# Swapping residues in a minibinder against a bacterial transporter

The target was a bacterial transporter, or possibly one domain of it. Its site consisted of β-strands rich in hydrophobic side chains, bordered by loops carrying several acidic residues.

Target sequence: MPGETNLTRLLSSMQPTLREGEYVFCTLPSLNGQDLDPLGFFREEEGMTLILPRHQAEAAGLPYSAVFAMITLSVHSSLEAVGFLAAIATRLASHGISVNPVSAFYHDHLFVPVAQAETAIALLHELVAENGTNGS

Starting minibinder, 74 residues: DRRRREYGVFGFRNPDGSRTFVVQAVDVDNPNASDNYEGRARNEEELRAALRYVAERFDLDIDVDEIVRLFRLR

In silico complex, binder last:
Amino acid sequence: MPGETNLTRLLSSMQPTLREGEYVFCTLPSLNGQDLDPLGFFREEEGMTLILPRHQAEAAGLPYSAVFAMITLSVHSSLEAVGFLAAIATRLASHGISVNPVSAFYHDHLFVPVAQAETAIALLHELVAENGTNGS
Amino acid sequence: DRRRREYGVFGFRNPDGSRTFVVQAVDVDNPNASDNYEGRARNEEELRAALRYVAERFDLDIDVDEIVRLFRLR
């Protein structure tokens, strides 16, 4: 009972927000002399992949294959409930939407294909409503 | 025998010029095995110290100089 209540509270309160702007993933062999301000990066076996605002990648002439939107989830707990991100990923996957989550203490961030961003945000709002109280 | 891990670093810029950074580590052979760290760095020295701590705690081969150059704390 309490564990399910905690998950339900997180899902009903997460307040999905579609962030302004578009992001791209750029894989680079080196970082020589570029005036970049990445949101983050991934160190992988194949190299380093930067997450950049699309306009920075274009201004720097960096190639990318896909464009993403960022959705922020407001999480007000110091600990995520078991299954929180899994429930989100499962709901999006059921509609063919892949997600790259970044979990932080106060917020989770999801990167979804920009073409599917409106569908993704709508599905997340449905998930909120399914776990919330009636009458809003 | 080496544990193979991939990792990501995110650095959200704060209004005061510091960064809130997140490190995610995932085992290549077991993606359900993950670690997350969040910290705040006001300057380069703090970022370096935090990254060395995370590298040891998460068993990561982090190029600290590379990350510091990317996030440009002053």

The binder's first strand paired with target Leu39, Phe41 and Arg43 through backbone hydrogen bonds, while its second helix lay against target Leu31, Pro38 and Phe41. Each design was made from the best so far, called the incumbent. All structures and outcomes came from computing and comparing predicted complexes, and none was measured.

## Design 1: Val28 to Arg

Binder Val28, in a loop, only grazed target Glu45. Swapping it for Arg left predicted binding about the same, and the incumbent stayed. Despite its complementary charge, the arginine found no lasting partner.

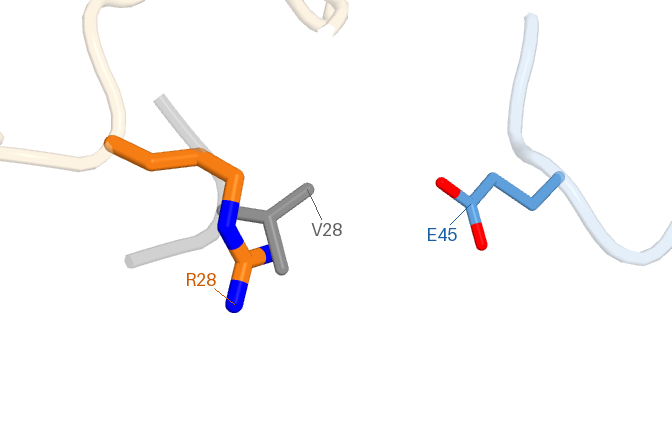
Val28 to Arg near target Glu45, with the old side chain gray, the new one orange and the target's residues blue. Each close-up shows one of several predicted models, with close polar atoms joined by dashes; the discussion ignores those that don't recur across predictions.

## Design 2: Arg72 to Ile

In the binder's last loop, Arg72 formed a salt bridge with target Asp35. Ile made little predicted difference and was not kept. The bridge disappeared and the binder shifted, suggesting that this charge pair was dispensable here.

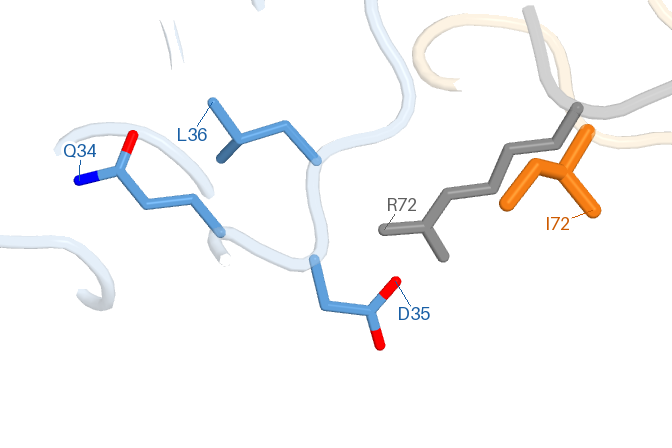
Arg72 to Ile beside target Gln34, Asp35 and Leu36.

## Design 3: Leu70 to Ile

Leu70, on the binder's second helix, rested against target Leu31, Pro38 and Phe41. The swap to Ile was predicted to improve binding, and this design became the incumbent. Ile70 kept those partners and added target Met48, so its different branching may have fitted this hydrophobic patch better.

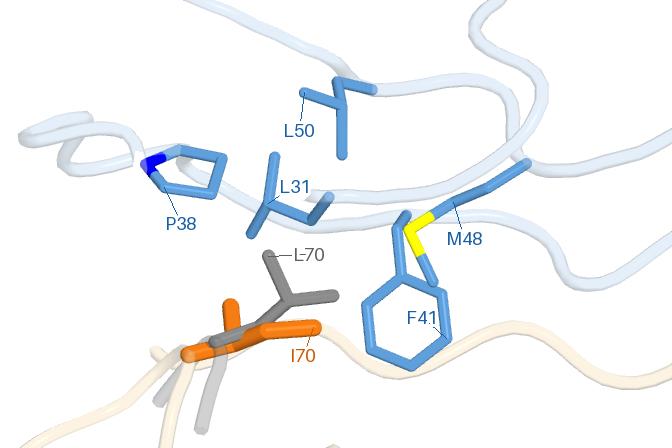
Leu70 to Ile among target Leu31, Pro38, Phe41, Met48 and Leu50.

## Design 4: Glu38 to Lys

Glu38, on the binder's third strand, lay against target Ala104, Phe105 and Tyr106. Reversing its charge gave a predicted loss, and the incumbent stood. Lys38 formed a salt bridge with target Asp108, but the binder shifted, and its Phe10 traded target Gly40 and Phe42 for His109 and Phe111. The bridge perhaps failed to repay the lost loop packing.

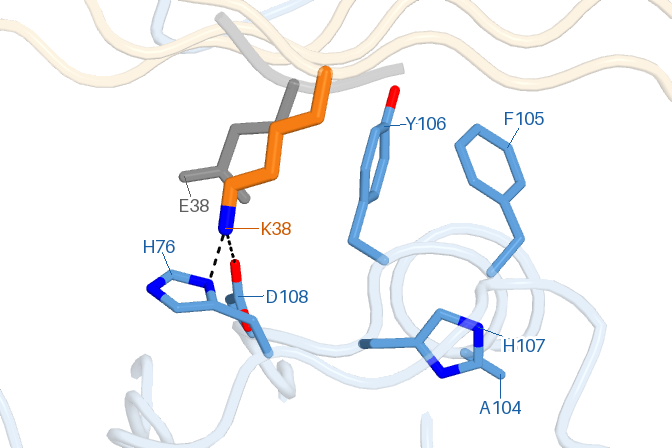
Glu38 to Lys with target Ala104, Phe105, Tyr106 and Asp108.

## Design 5: Glu6 to Ala, Val9 to Met, Glu38 to Lys, Ile70 to Leu

On the binder's first strand, Glu6 sat against the like-charged target Glu44, and Val9 paired with target Phe41. Binder Glu38 touched the target's Ala104 loop, and binder Ile70 the hydrophobic patch. Together the swaps brought a predicted gain, and all were carried forward.

Ala6 removed the like-charge pairing, and Met9 kept valine's contacts. Lys38 now hydrogen-bonded to the backbones of target Ser77 and Phe105, while Leu70 exchanged target Phe41 for Leu50. Binder Phe10 gained target Ala104, His109 and Phe111 but left Phe42. Less repulsion and broader packing may have helped, though no single swap could be credited.

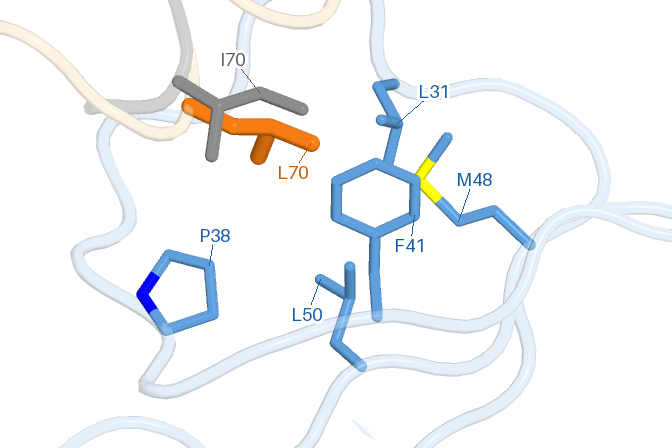
Ile70 to Leu among target Leu31, Pro38, Phe41, Met48 and Leu50.

## Design 6: Thr20 to Pro

Thr20, on the binder's second strand, leaned on target Phe105. With Pro, the design was about as likely to bind, by the model, and was not adopted. Proline preserved that contact, and other changes may have cancelled out: binder Arg4 gained a salt bridge to target Glu46, while binder Glu66 lost its bridge to target Arg43.

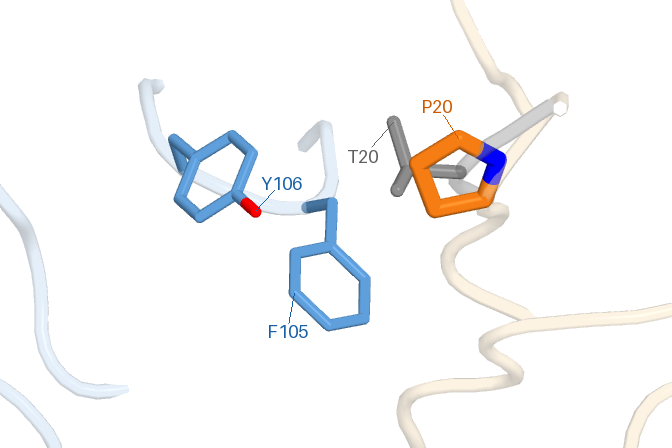
Thr20 to Pro beside target Phe105 and Tyr106.

## Design 7: Ala6 to Leu, Gly11 to Arg, Glu66 to His, Leu70 to Gln

On the binder's first strand, Ala6 brushed target Arg43 and Gly11 paired with target Leu39. On its second helix, Glu66 bridged to target Arg43 and Leu70 covered the hydrophobic patch. The combination was predicted to impair binding severely and was dropped. The binder could not be placed reliably, so contacts could not show which swap was responsible.

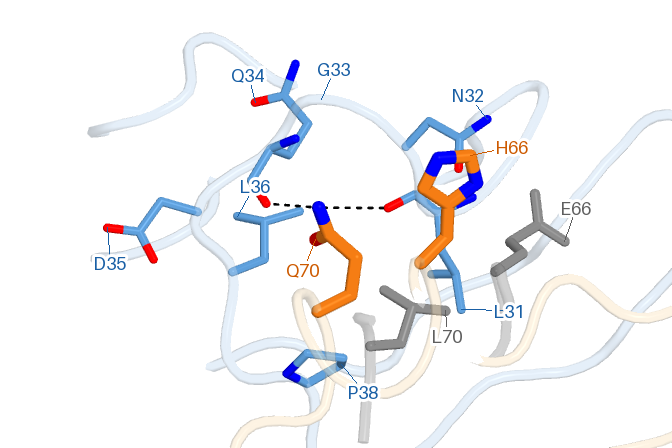
Leu70 to Gln and Glu66 to His near target Leu31, Asp35 and Pro38.

## Design 8: Gly11 to Glu

Binder Gly11 shared a backbone hydrogen bond with target Leu39. Glu produced a large predicted loss, leaving the incumbent in place. The bond survived, but the new carboxylate sat near target Asp37, and binder Phe10 lost target Leu39, Ala104 and His109. Either repulsion or added bulk could have been the cause.

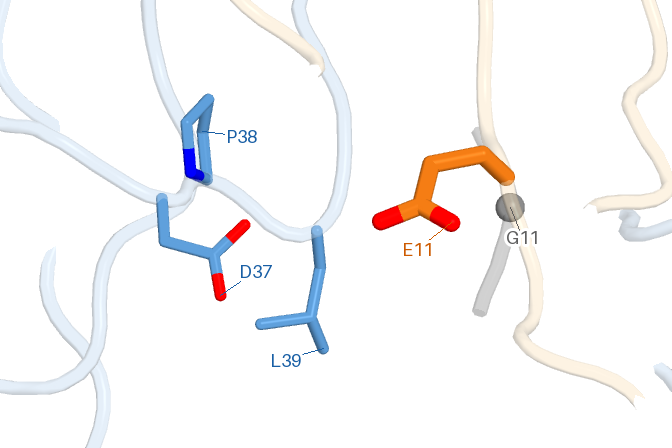
Gly11 to Glu beside target Asp37, Pro38 and Leu39.

## Design 9: Phe10 to Glu, Ile67 to Met, Arg69 to Lys, Leu70 to Ile

Binder Phe10 nestled among target residues including Ile51, Val102 and Phe111. On the binder's second helix, Ile67 touched target Phe41, Arg69 had no steady partner, and Leu70 met the hydrophobic patch. By the model, this design was far less likely to bind, and it was discarded. No dependable arrangement emerged. Putting a charge into Phe10's hydrophobic pocket was a plausible cause, but that swap was never tested alone.

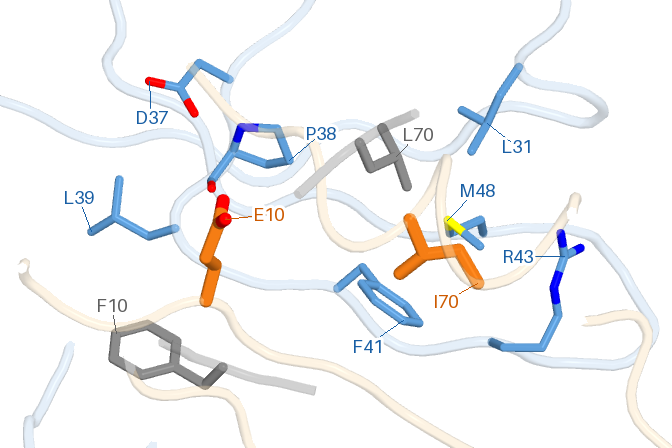
Phe10 to Glu and Leu70 to Ile, overlaid on the incumbent's pose, with target Leu31, Leu39, Phe41 and Met48.

## Design 10: Gly11 to Gln

Binder Gly11, the backbone partner of target Leu39, was swapped for uncharged Gln. The predicted loss was large, so glycine stayed. Gln11 kept the pairing and added a hydrogen bond to the backbone of target Pro38, yet binder Phe10 lost the same contacts as with Glu. This pointed to bulk or backbone geometry more than charge.

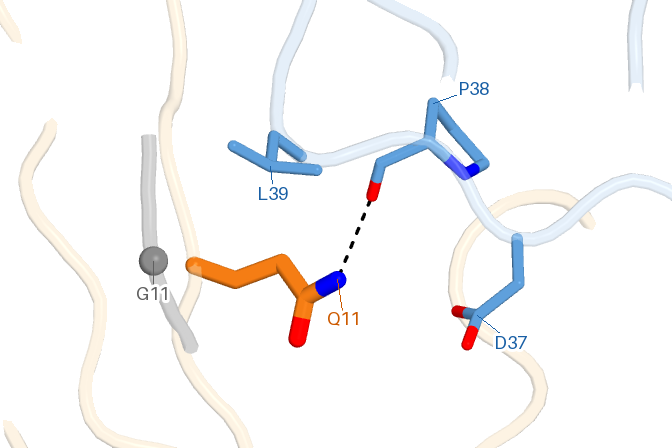
Gly11 to Gln beside target Asp37, Pro38 and Leu39.

## Design 11: Leu73 to Val

Leu73, in the binder's last loop, had no regular contact with the target. Val was predicted to improve binding and joined the incumbent. It made no steady contact either, so the effect was presumably indirect. Binder Arg19 and Arg72 gained hydrogen bonds to the backbones of target Pro38 and Leu36, respectively. Binder Leu70 regained target Phe41, while binder Phe71 left target Leu39 and Gly40.

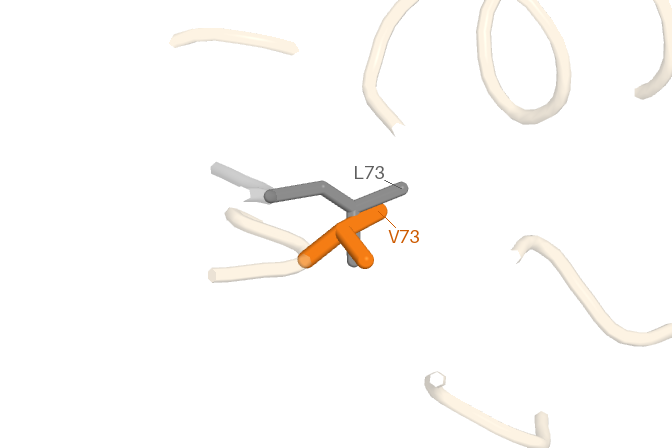
Leu73 to Val, with no target residue close enough to draw.

## Design 12: Arg13 to Asn, Arg19 to Gln, Glu66 to Asn, Leu70 to Ile

Binder Arg13, on the first strand, and Glu66 formed salt bridges with target Asp37 and Arg43, respectively. Binder Arg19, on the second strand, bonded to target Pro38, and binder Leu70 filled the hydrophobic patch. A large predicted loss ruled this set out. The binder's placement became uncertain; removing several polar links at once may have been too costly.

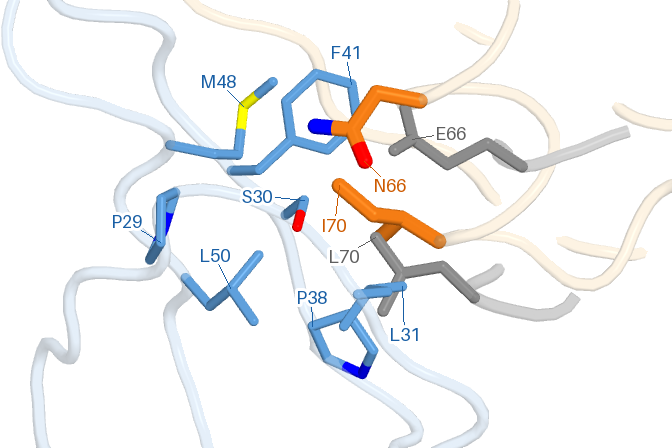
Leu70 to Ile and Glu66 to Asn near target Leu31, Pro38, Phe41 and Met48.

## Design 13: Gly39 to Trp

Gly39, on the binder's third strand, lay just within reach of target Phe105. Trp made the design much less likely to bind, by the model, and was rejected. The ring found no stable target contact, binder Phe10 lost target Ala104 and His109, and binder Phe12 lost target Met70. Its bulk may have distorted the binder's sheet.

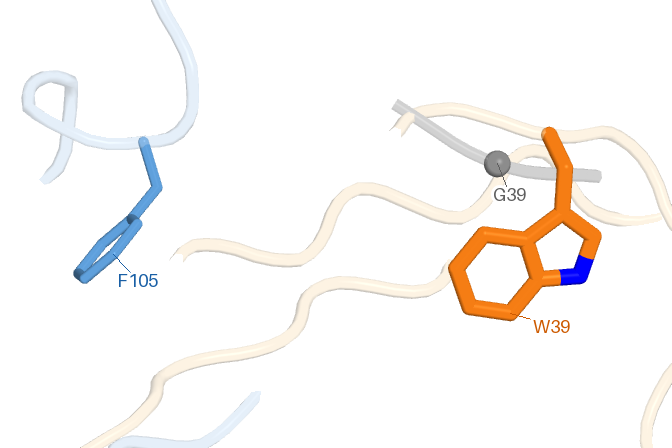
Gly39 to Trp near target Phe105.

## Design 14: Gly11 to Glu

In the incumbent carrying Val73, binder Gly11 still paired with target Leu39. Glu was again predicted to impair binding greatly and was not kept. The backbone bond held, but binder Phe10 lost target Ala104, His109 and Phe111. No close approach to target Asp37 appeared this time, further suggesting that the position needed glycine's small size or flexibility.

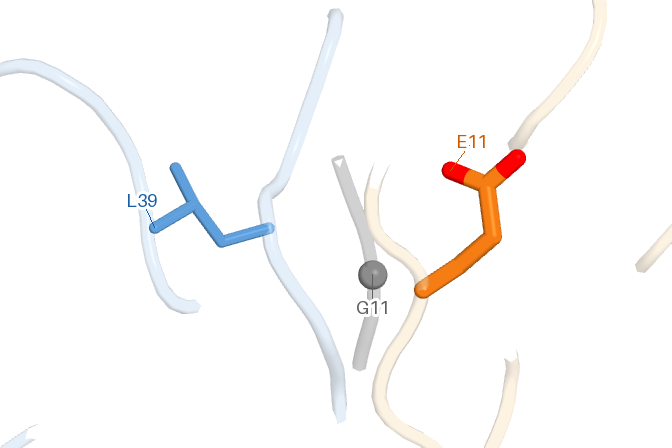
Gly11 to Glu beside target Leu39.

## Design 15: Arg72 to Pro

Binder Arg72 now bridged to target Asp35 and hydrogen-bonded to the backbone of target Leu36. With Pro came a large predicted loss, so Arg remained. Both links vanished, as did the bond from binder Arg19 to target Pro38. Since Ile had been tolerated earlier, proline's rigid backbone or the loss of the newer hydrogen bonds probably mattered more than charge.

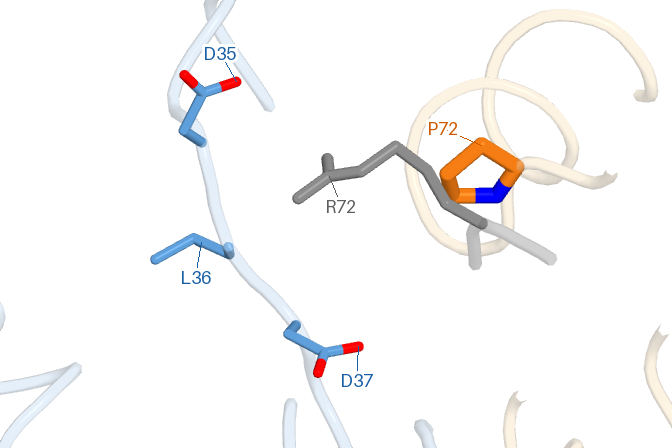
Arg72 to Pro beside target Asp35, Leu36 and Asp37.

## Design 16: Glu66 to Ala

Binder Glu66 touched target Leu31 and formed a salt bridge with target Arg43. Trimming it to Ala was predicted to impair binding, and the incumbent held. Ala66 only skimmed target Leu31, the bridge was gone, and binder Leu70 lost target Met48. Reduced packing likely contributed, because design 6 had lost the bridge without a net penalty.

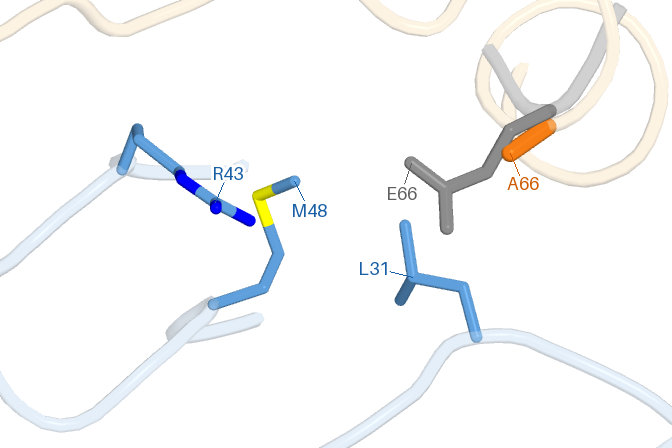
Glu66 to Ala with target Leu31, Arg43 and Met48.

## The final design and what this target wants

Design 11 was the best overall and, by the model, far more likely to bind than the start. It carried Glu6 to Ala, Val9 to Met, Glu38 to Lys and Leu73 to Val.

Final sequence: DRRRRAYGMFGFRNPDGSRTFVVQAVDVDNPNASDNYKGRARNEEELRAALRYVAERFDLDIDVDEIVRLFRVR

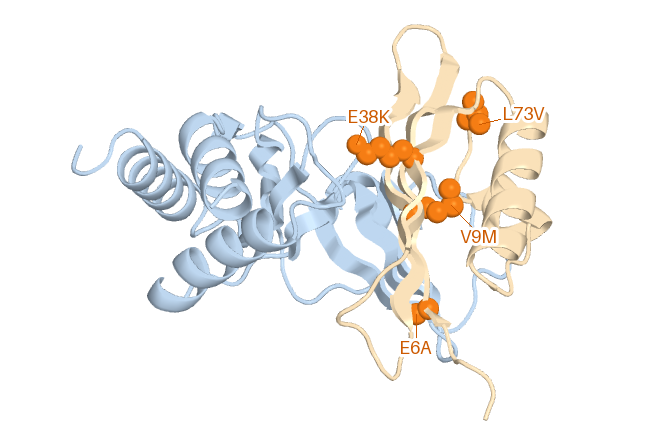
The final complex, with the target pale blue, the binder pale orange and side chains that differ from the start as orange spheres.

The predictions favored a binder strand paired through Tyr7, Met9 and Gly11 with target Arg43, Phe41 and Leu39, with an aromatic residue at binder position 10 reaching target Ala104, His109 and Phe111. They also favored an aliphatic residue at binder position 70, either Leu or Ile, over the patch around target Leu31. Around this core, the preferred binder kept Glu66 opposite target Arg43, and Arg13, Arg19 and Arg72 along the target's acidic loop. Binder Lys38 was favored only alongside other swaps, and Val73 without any steady contact.

In the binder, the predictions argued against replacing Gly11, adding bulk at position 39, placing proline at 72 or shortening Glu66 to Ala. Less certainly, because those swaps came in groups, they disfavored a charge at position 10 and the removal of several polar contacts at once.